Mutations in an antibody Fv directed at a DUF2383 domain-containing protein

The Fv covered a largely helical surface of a DUF2383 domain-containing protein from Mycoplasmatota, where charged and polar side chains lay among a few hydrophobic ones. All structures and outcomes described here were computed, and none was measured in an experiment.

Target sequence: MAENKNALDELNKGCTIGIEAINSLMNKVNNHELKNTLEKLLKIYDKIEDKIHVQYNKYSGEEPHEIGSFEKVMTNYMSNMKTMMDHTDSKIVEVILQGINMGIIEGRKIINNKKIDKAVEKLLKEFIDDQEKIIEDLKKYL

Starting Fv: VH: EVQLVESGGGLVQPGGSLRLSCAASEFFFLAYSMSWVRQAPGKGLEWVSVIKVDDTTYYADSVKGRFTISRDNSKNTLYLQMNSLRAEDTGVYYCARVKLLIFFYWGQGTLVTVSS VL: DIQMTQSPSSLSASVGDRVTITCQASQDISDALNWYQQKPGKAPKLLIFDATKLQTGVPSRFSASGSGTDFTFTISSLQPEDIATYYCHQSYSYRTTFGQGTRLEIK

Modelled complex:
Amino acid sequence: MAENKNALDELNKGCTIGIEAINSLMNKVNNHELKNTLEKLLKIYDKIEDKIHVQYNKYSGEEPHEIGSFEKVMTNYMSNMKTMMDHTDSKIVEVILQGINMGIIEGRKIINNKKIDKAVEKLLKEFIDDQEKIIEDLKKYL
Amino acid sequence: EVQLVESGGGLVQPGGSLRLSCAASEFFFLAYSMSWVRQAPGKGLEWVSVIKVDDTTYYADSVKGRFTISRDNSKNTLYLQMNSLRAEDTGVYYCARVKLLIFFYWGQGTLVTVSS
Amino acid sequence: DIQMTQSPSSLSASVGDRVTITCQASQDISDALNWYQQKPGKAPKLLIFDATKLQTGVPSRFSASGSGTDFTFTISSLQPEDIATYYCHQSYSYRTTFGQGTRLEIK
């Protein structure tokens, strides 16, 4: 009944998609302060990924769950982002905020619905808290 | 598609120095950790060094103190400065893009030969 | 450092054969075991990570299993393009290490 590795896998996918979204859009950002804010978000993802690594190494022999609707949602998000025509700073932030909120929602679904250890739950809550704080920094560029 | 192109390899005498470059394209360079992995002729793979997103660096014991990994994000270029070269440093040096210590994308490699 | 020992060091098999390569770690590395393919004259390519997960684009004839110290890599039906050297690799510690490699040839 262990779902800890699945939760960590989903969190890692959230970080990966966030990194890839910034990767796709950063060269199109005009405002220097917005670039700095997005670099801050990259460092947040890097720190969370380090903690994922430590937690993941504590679980052995657990079978990963089938990747469900969240991966499809993130795939659709990446596809829409890569085909968007408007690259104003405002639109870029709108797209990034959409991705951030999708990660928060998935993180909460995992916390509410999966049986996970307190250390893994704490990491998900930290991710959600960091994402909510960066939303406040990003709102003014809309 | 991710592209990683190494350069700067060549023939150098023991005790000499050489600087390798890895030009990265098709991704935002600052977003990822990067690593060097080497392979002696006819031998297996050996991790050399990694530089993380926050610029923290780690080295294999065999190169610590002699090699320095660095990057220039404005040029999308990873570097490996190799000093006090030894014959056992001979090999193909690969640049790799890293996630959680896993080498997901590799360059083509550049050959370093250390011999008198 | 964590020593990774592959077996066998080389093997020869026919097209269509099931091929098995093993990898043993000198200590428990959980699921932090990855498999790479290196074709002659080419850079390595990631096939499998975290003991069992197939990288995108890797054919389903490749699979792997194991946890802790003992890991197995399998090609269910060998193809001519699978001629390569295969490496296991532990990503458990920052001082990451590879097995010595297994050279696979077609009879």
């Amino acid at each position: 009944m262990a779902e800890n590795k699945n939760a960590l896998d989903e969190l890692n996918k959230g970080c990966t998609i966030g990194i890839e979204a910034i990767n796709s859009l950063m060269n199109k950002v005009n405002n220097h302060e917005l670039k700095n804010t997005l670099e801050k978000l990259l460092k947040i993802y890097d720190k969370i990924e380090d903690k994922i690594h430590v937690q993941y190494n504590k679980y052995s022999g657990e079978e990963p769950h089938e990747i469900g609707s969240f991966e499809k949602v993130m795939t659709n998000y990446m596809s829409n982002m890569k085909t968007m025509m408007d690259h104003t700073d405002s639109k870029i932030v709108e797209v990034i905020l959409q991705g951030i909120n999708m990660g928060i929602i998935e993180g909460r679904k995992i916390i509410n619905n999966k049986k996970i250890d307190k250390a893994v739950e704490k990491l998900l809550k930290e991710f959600i808290d960091d994402q909510e704080k960066i939303i406040e920094d990003l709102k003014k560029y809309l | 598609e991710v592209q990683l192109v190494e350069s700067g390899g060549g023939l150098v005498q023991p005790g000499g120095s050489l600087r390798l470059s890895c030009a990265a394209s098709e991704f935002f360079f600052l977003a990822y950790s990067m690593s060097w992995v080497r392979q002696a002729p006819g031998k297996g793979l050996e991790w050399v060094s990694v530089i993380k997103v926050d610029d923290t660096t780690y080295y294999a014991d065999s190169v610590k103190g002699r090699f320095t990994i660095s990057r220039d994000n404005s040029k999308n270029t990873l570097y490996l400065q190799m000093n006090s070269l030894r014959a056992e440093d001979t090999g193909v040096y690969y640049c790799a893009r890293v996630k959680l210590l896993i080498f997901f994308y590799w360059g083509q490699g550049t050959l370093v030969t250390v011999s008198s | 450092d964590i020593q990774m020992t592959q077996s066998p060091s080389s093997l020869s098999a026919s097209v269509g054969d099931r091929v098995t390569i093993t990898c043993q770690a000198s200590q428990d590395i959980s699921d932090a075991l990855n498999w790479y393919q290196q074709k002659p004259g080419k850079a390595p390519k990631l096939l499998i990570f975290d003991a069992t997960k197939l990288q995108t684009g890797v054919p389903s004839r490749f699979s792997a299993s194991g946890s802790g110290t003992d890991f197995t890599f399998t090609i269910s039906s060998l193809q001519p393009e699978d001629i390569a050297t295969y490496y296991c690799h532990q990503s458990y510690s920052y001082r990451t290490t590879f097995g010595q490699g297994t050279r696979l040839e077609i009879k």

Numbering runs sequentially along each chain. Binder residues carry the prefix VH or VL, and unprefixed residues belong to the target. Each design was made from the incumbent, the best sequence up to that point.

The first design carried VL S30T/D31G in CDR-L1. VL S30 had touched N57 and hydrogen-bonded to the Y59 backbone, while VL D31 had formed a salt bridge with K5. Binding was expected to be far weaker than that of the starting Fv, which remained the incumbent. The variant could not be placed reliably on the target. Glycine may have loosened the loop, or branched threonine may have fitted poorly.

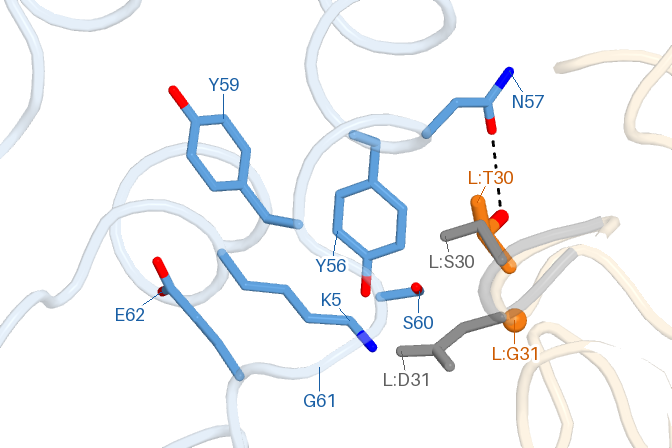
VL S30T/D31G near K5, N57 and Y59, with old side chains in gray, new ones in orange and target residues in blue. In every panel, a dashed line is a polar contact in that particular model; the text follows the consensus of the predictions, so the two can differ.

VH L100H was combined with VL D50V/Y92N. VH L100 had rested against E49, VL D50 had grazed Y56, and VL Y92 had leaned on N57 while its backbone hydrogen-bonded to H53 and N57. The predicted binding outlook was strongly negative, and the mutations were dropped. No dependable complex emerged, although replacing two large packing side chains in the CDR3 loops with more polar ones was a plausible cause.

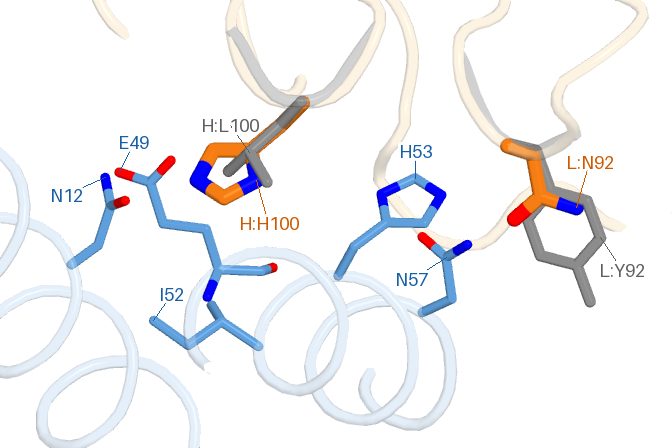
VH L100H and VL Y92N, overlaid on the earlier pose, near E49, H53 and N57.

The next design joined VH K99Y to VL D31E/Y92G. VH K99 had hydrogen-bonded to T16 and paired with E49, VL D31 had paired with K5, and VL Y92 had engaged H53 and N57. The variant was predicted to lose much of its affinity and was set aside. Its position on the target was uncertain. Removing the positive charge beside E49 may have contributed, but the VL mutations could also have been responsible.

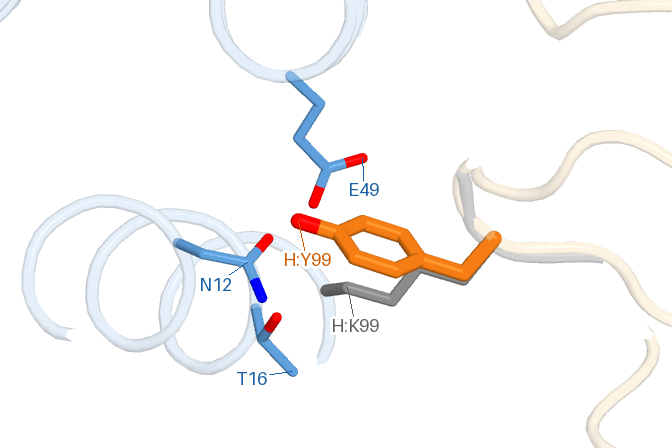
VH K99Y, overlaid on the earlier pose, near N12, T16 and E49.

VH S33K/K99R was paired with VL D31R. VH S33 had only brushed D46, VH K99 had engaged T16 and E49, and VL D31 had paired with K5. The computed verdict was greatly improved binding, and this design became the incumbent. VH K33 formed salt bridges with D46, E49 and D50, while VH K52 gave up its own to D46. VH R99 kept the lysine's partners and added a hydrogen bond to N12. VL R31 lay against S60, close to the like charge of K5. A long cation reaching into the acidic cluster and the wider hydrogen bonding of arginine probably explained the gain, though no mutation was tested alone.

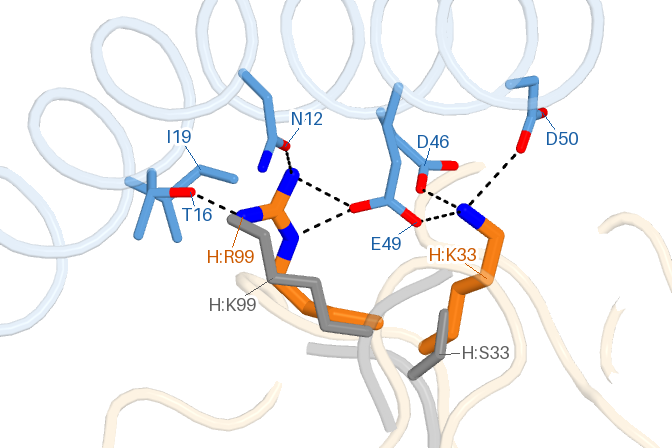
VH S33K/K99R near N12, T16, D46, E49 and D50.

VH Y58D/I102L altered residues in CDR-H2 and CDR-H3 that had made no persistent contact with the target. Binding was expected to be stronger than the incumbent's, and both mutations were carried forward. Neither new residue made a lasting contact. Elsewhere, VL Y94 settled against D50 and H53, and VH K33 lost its salt bridge to E49. These shifts did not clearly explain the gain.

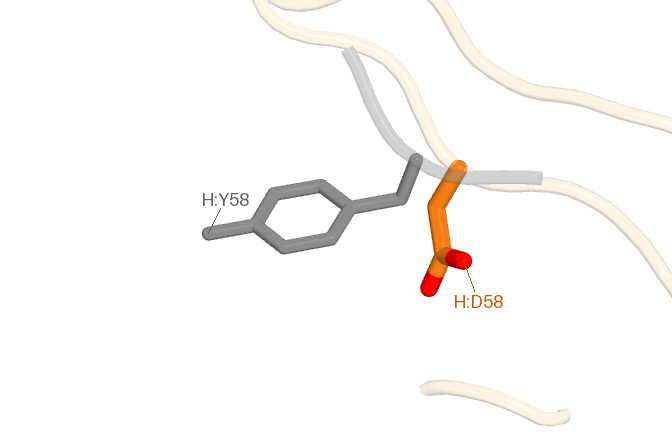
VH Y58D, with no target residue near enough to be drawn.

In VH L30I/V98S, the leucine had lain against E39 and the valine had lacked a regular partner on the target. The modelled outlook for binding was sharply negative, so the incumbent stood. VH I30 still touched E39, and VH S98 made no lasting contact, leaving the loss unexplained at the interface. A polar residue at the base of CDR-H3 may have supported that loop less well than valine.

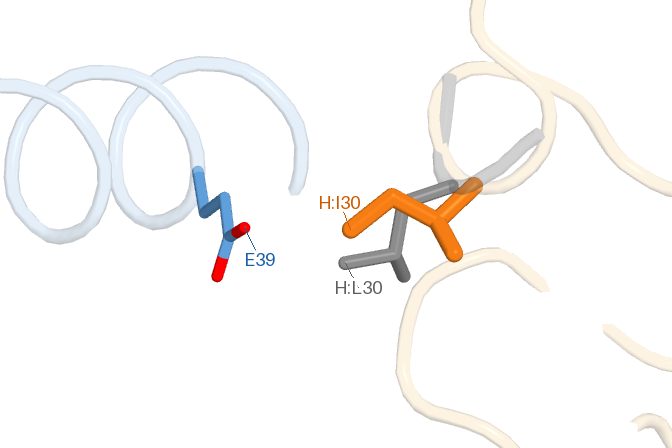
VH L30I beside E39.

VH F28V/R99K changed two contact residues. VH F28 had lain across N23, M26 and L42, and VH R99 had engaged T16, I19 and E49. The variant lost predicted affinity and was not kept. VH V28 retained N23 and M26 but did not reach L42, while VH K99 retained T16 and E49 but not I19. VH Y32 also lost hydrogen bonds to E20 and N23. Both smaller side chains seemed to cover the surface less fully.

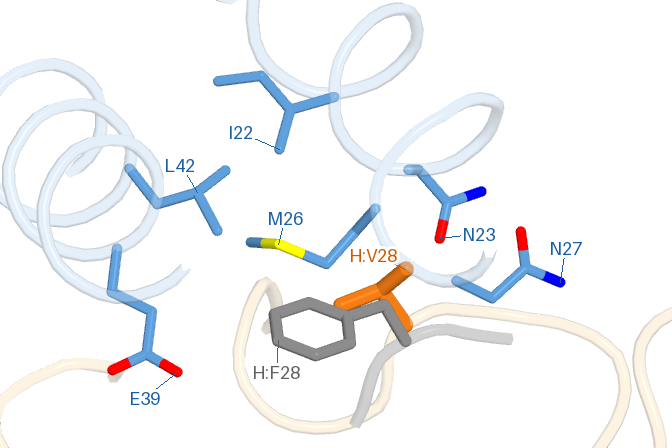
VH F28V near N23, M26 and L42.

Another design combined VH F28T/K33S with VL R31E. VH F28 had covered N23, M26 and L42, VH K33 had bridged D46 and D50, and VL R31 had just reached E63. By the computed verdict, binding worsened greatly, and the incumbent was retained. No trustworthy arrangement of the complex was found. Likely contributors were the loss of an aromatic ring and a shift toward negative charge against an acidic surface.

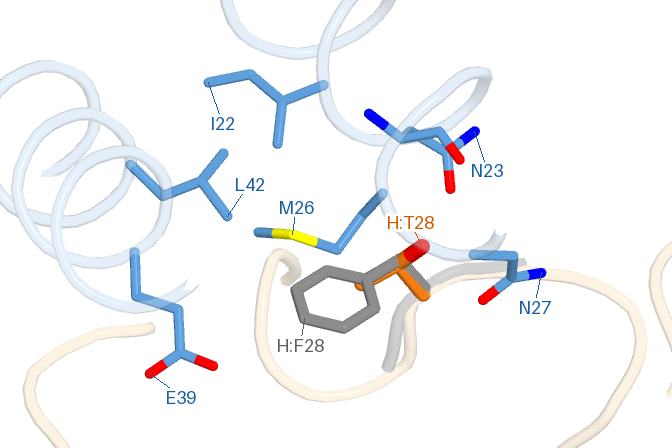
VH F28T, overlaid on the earlier pose, near N23, M26 and L42.

VH F29L/L30I changed neighbors in CDR-H1, of which only VH L30 had consistently touched the target, at E39. Expected binding was stronger than the incumbent's, and this design took its place. VH I30 kept that contact and VH L29 made no lasting one. Elsewhere, VH K33 regained E49, VH R99 bonded to the N12 backbone and VH F28 exchanged L42 for N27, although VH Y32 lost its hydrogen bonds to E20 and N23. The benefit was probably indirect, through loop shape. Because VH L30I was tolerated here, VH V98S became the likelier cause of the earlier loss.

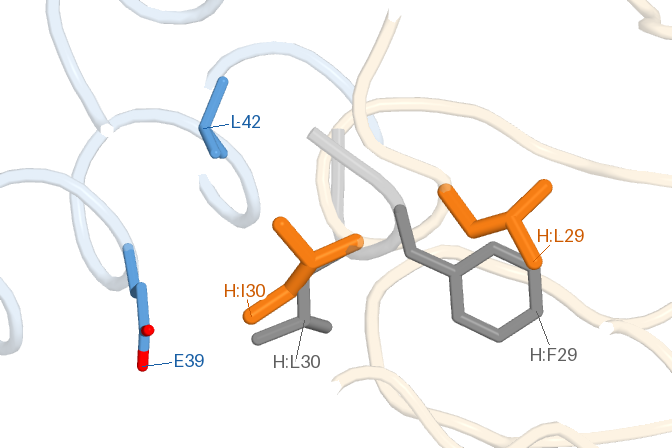
VH F29L/L30I near E39 and L42.

VH K33S/R99Y replaced the lysine that had bridged D46, E49 and D50 and the arginine that had engaged N12, T16 and E49. The predicted outlook was strongly negative, and the design was discarded. The Fv had no well-defined placement on the target. Neither serine nor tyrosine carries a positive charge, so the acidic cluster had presumably lost its main partners.

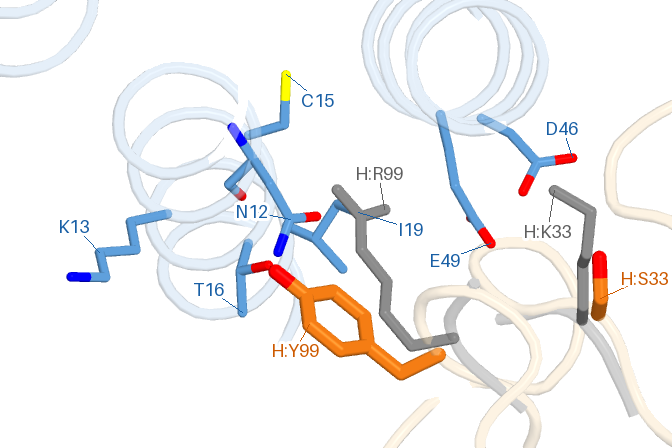
VH K33S/R99Y, overlaid on the earlier pose, near N12, T16, D46 and E49.

VH F28S/Y32E exchanged two aromatic residues. VH F28 had rested on N23, M26 and N27, and VH Y32 on I19 and N23. The variant suffered a large loss of predicted affinity and was not adopted. VH S28 kept only the backbone hydrogen bond to N23, VH E32 scarcely reached I19 and N23, and VH R99 lost its bonds to N12. This patch appeared to need broad side chains, and glutamate may also have been unwelcome near E20.

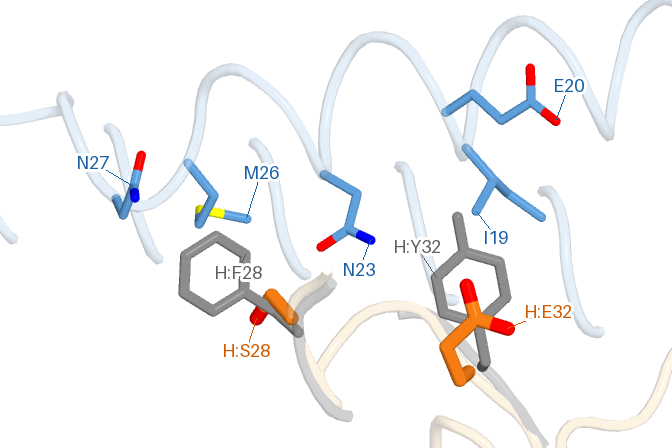
VH F28S/Y32E near I19, E20, N23, M26 and N27.

In VH F27N/L101I, the phenylalanine had only skimmed N23 and the leucine had lain against H53. The modelled verdict was much worse binding, leaving the incumbent unchanged. VH N27 hydrogen-bonded to the target's N27 and VH I101 still touched H53, but VH F28 lost its hold on N23 and M26. VH F27 may have helped position its neighbor, although an effect of VH L101I could not be excluded.

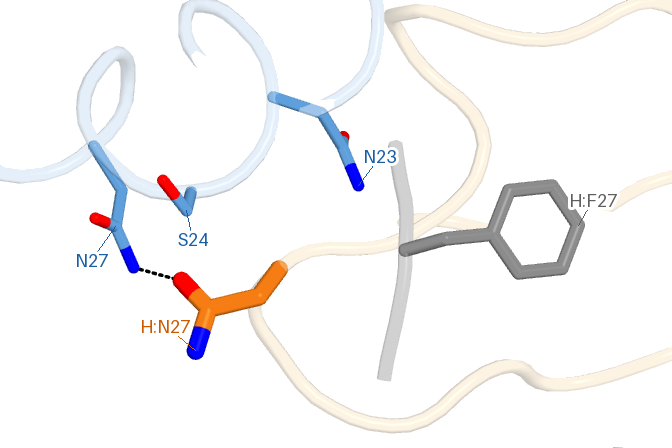
VH F27N near the target's N23, S24 and N27.

VH L100I was tested with VL S30H. VH L100 had nestled among N12, E49, I52 and H53, with a backbone hydrogen bond to E49, and VL S30 had touched N57 and S60. Binding was expected to be weaker than the incumbent's, and neither mutation was kept. VH I100 retained only N12, and VL H30 only S60. Isoleucine branches closer to the backbone than leucine, so shape may have mattered here as well as hydrophobicity.

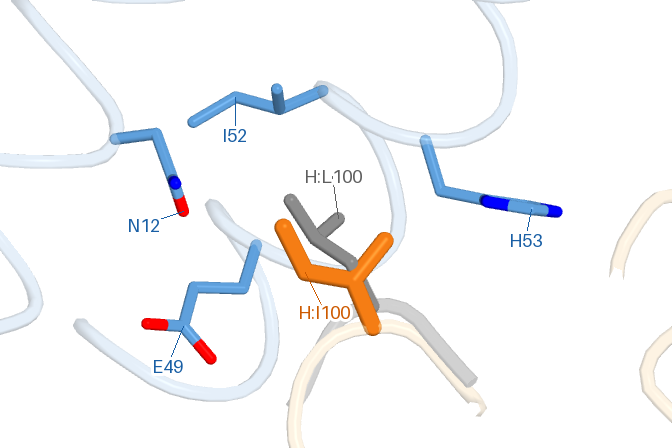
VH L100I near N12, E49, I52 and H53.

VH R99G was combined with VL Y92Q/Y94R. VH R99 had bonded to N12, T16 and E49, VL Y92 had engaged H53 and N57, and VL Y94 had touched H53. The computed binding outlook was heavily negative, and the incumbent stayed. The complex was too uncertain for contacts to be assigned. Removing the arginine side chain was a plausible cause, as was losing both tyrosine rings.

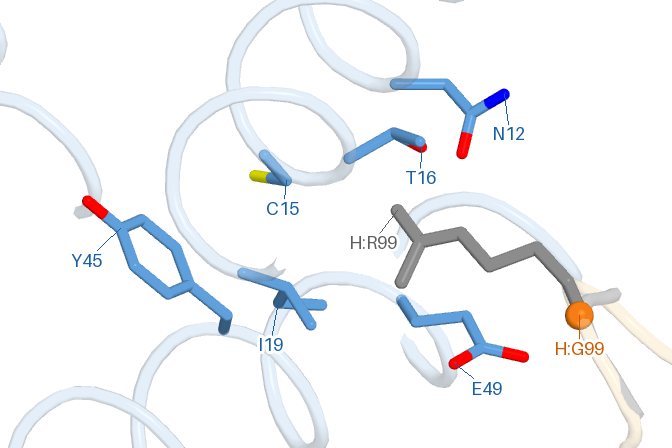
VH R99G, overlaid on the earlier pose, near N12, T16 and E49.

VH R99D/L101G altered the same arginine, which had spanned N12, T16 and E49, and the leucine that had touched H53. The variant was predicted to lose a great deal of affinity and was rejected. Neither new residue held a contact, VH K33 lost its salt bridge to E49, and VH L100 lost I52 and its backbone bond to E49. Aspartate was probably repelled by E49, and glycine may have made CDR-H3 more mobile.

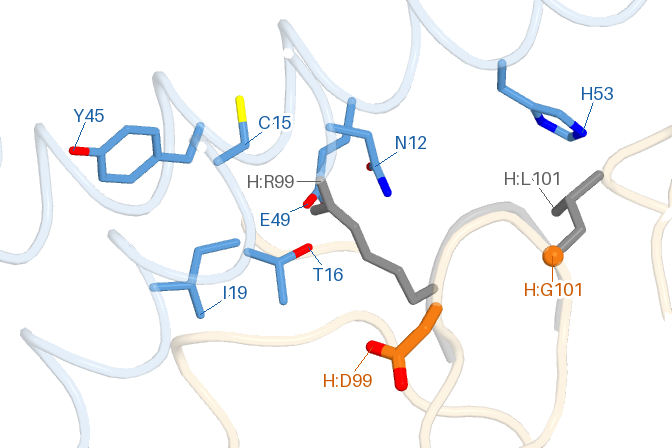
VH R99D/L101G near N12, T16, E49 and H53.

In VL R31I/S91R, the original arginine had touched S60 and paired with E63 while lying near K5, and the serine backbone had hydrogen-bonded to H53. The computed verdict was roughly steady binding, so the incumbent was retained. VL I31 kept S60, and VL R91 kept the backbone bond and added a hydrogen bond to N57. The salt bridge to E63 was gone, as was that between VL D50 and K5. Gains and losses may have cancelled, or these contacts may have mattered little.

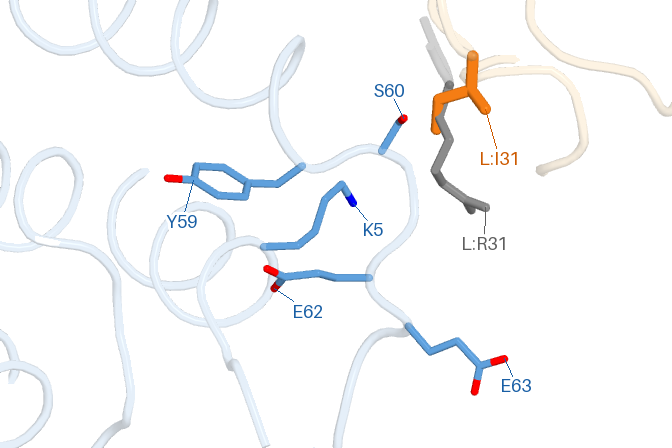
VL R31I near K5, S60 and E63.

The best design overall carried VH F29L/L30I/S33K/Y58D/K99R/I102L and VL D31R. It was predicted to bind far more strongly than the starting Fv, and its interface was modelled with confidence.

Final Fv: VH: EVQLVESGGGLVQPGGSLRLSCAASEFFLIAYKMSWVRQAPGKGLEWVSVIKVDDTTDYADSVKGRFTISRDNSKNTLYLQMNSLRAEDTGVYYCARVRLLLFFYWGQGTLVTVSS VL: DIQMTQSPSSLSASVGDRVTITCQASQDISRALNWYQQKPGKAPKLLIFDATKLQTGVPSRFSASGSGTDFTFTISSLQPEDIATYYCHQSYSYRTTFGQGTRLEIK

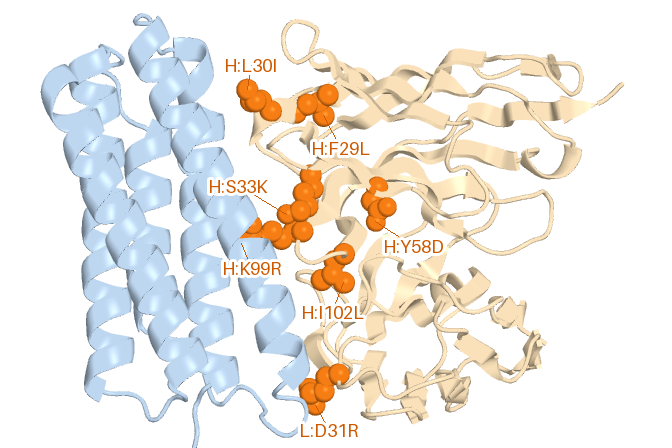
The whole final complex, with the target in pale blue, the binder in pale orange and side chains that differ from the start as orange spheres.

Taken together, the predictions favored long, positively charged side chains facing the acidic cluster of D46, E49 and D50: lysine at VH 33, supported by VH K52, and arginine at VH 99, which also reached N12 and T16. Around them, they favored aromatic rings at VH 28 and VH 32 over I19, N23 and M26, leucines at VH 100 and VH 101 by I52 and H53, and tyrosines at VL 92 and VL 94 by H53 and N57. A small serine suited VL 30, whereas VL 31 appeared to accept arginine or isoleucine. Because mutations always came in groups, these preferences remained inferences. The predictions argued against neutral or acidic residues at VH 33 and VH 99, smaller replacements for the contacting aromatics, isoleucine or histidine at VH 100, new glycines in the contact loops, and polar substitutes for VH F27 and VH V98, which may have shaped the loops while hardly touching the target.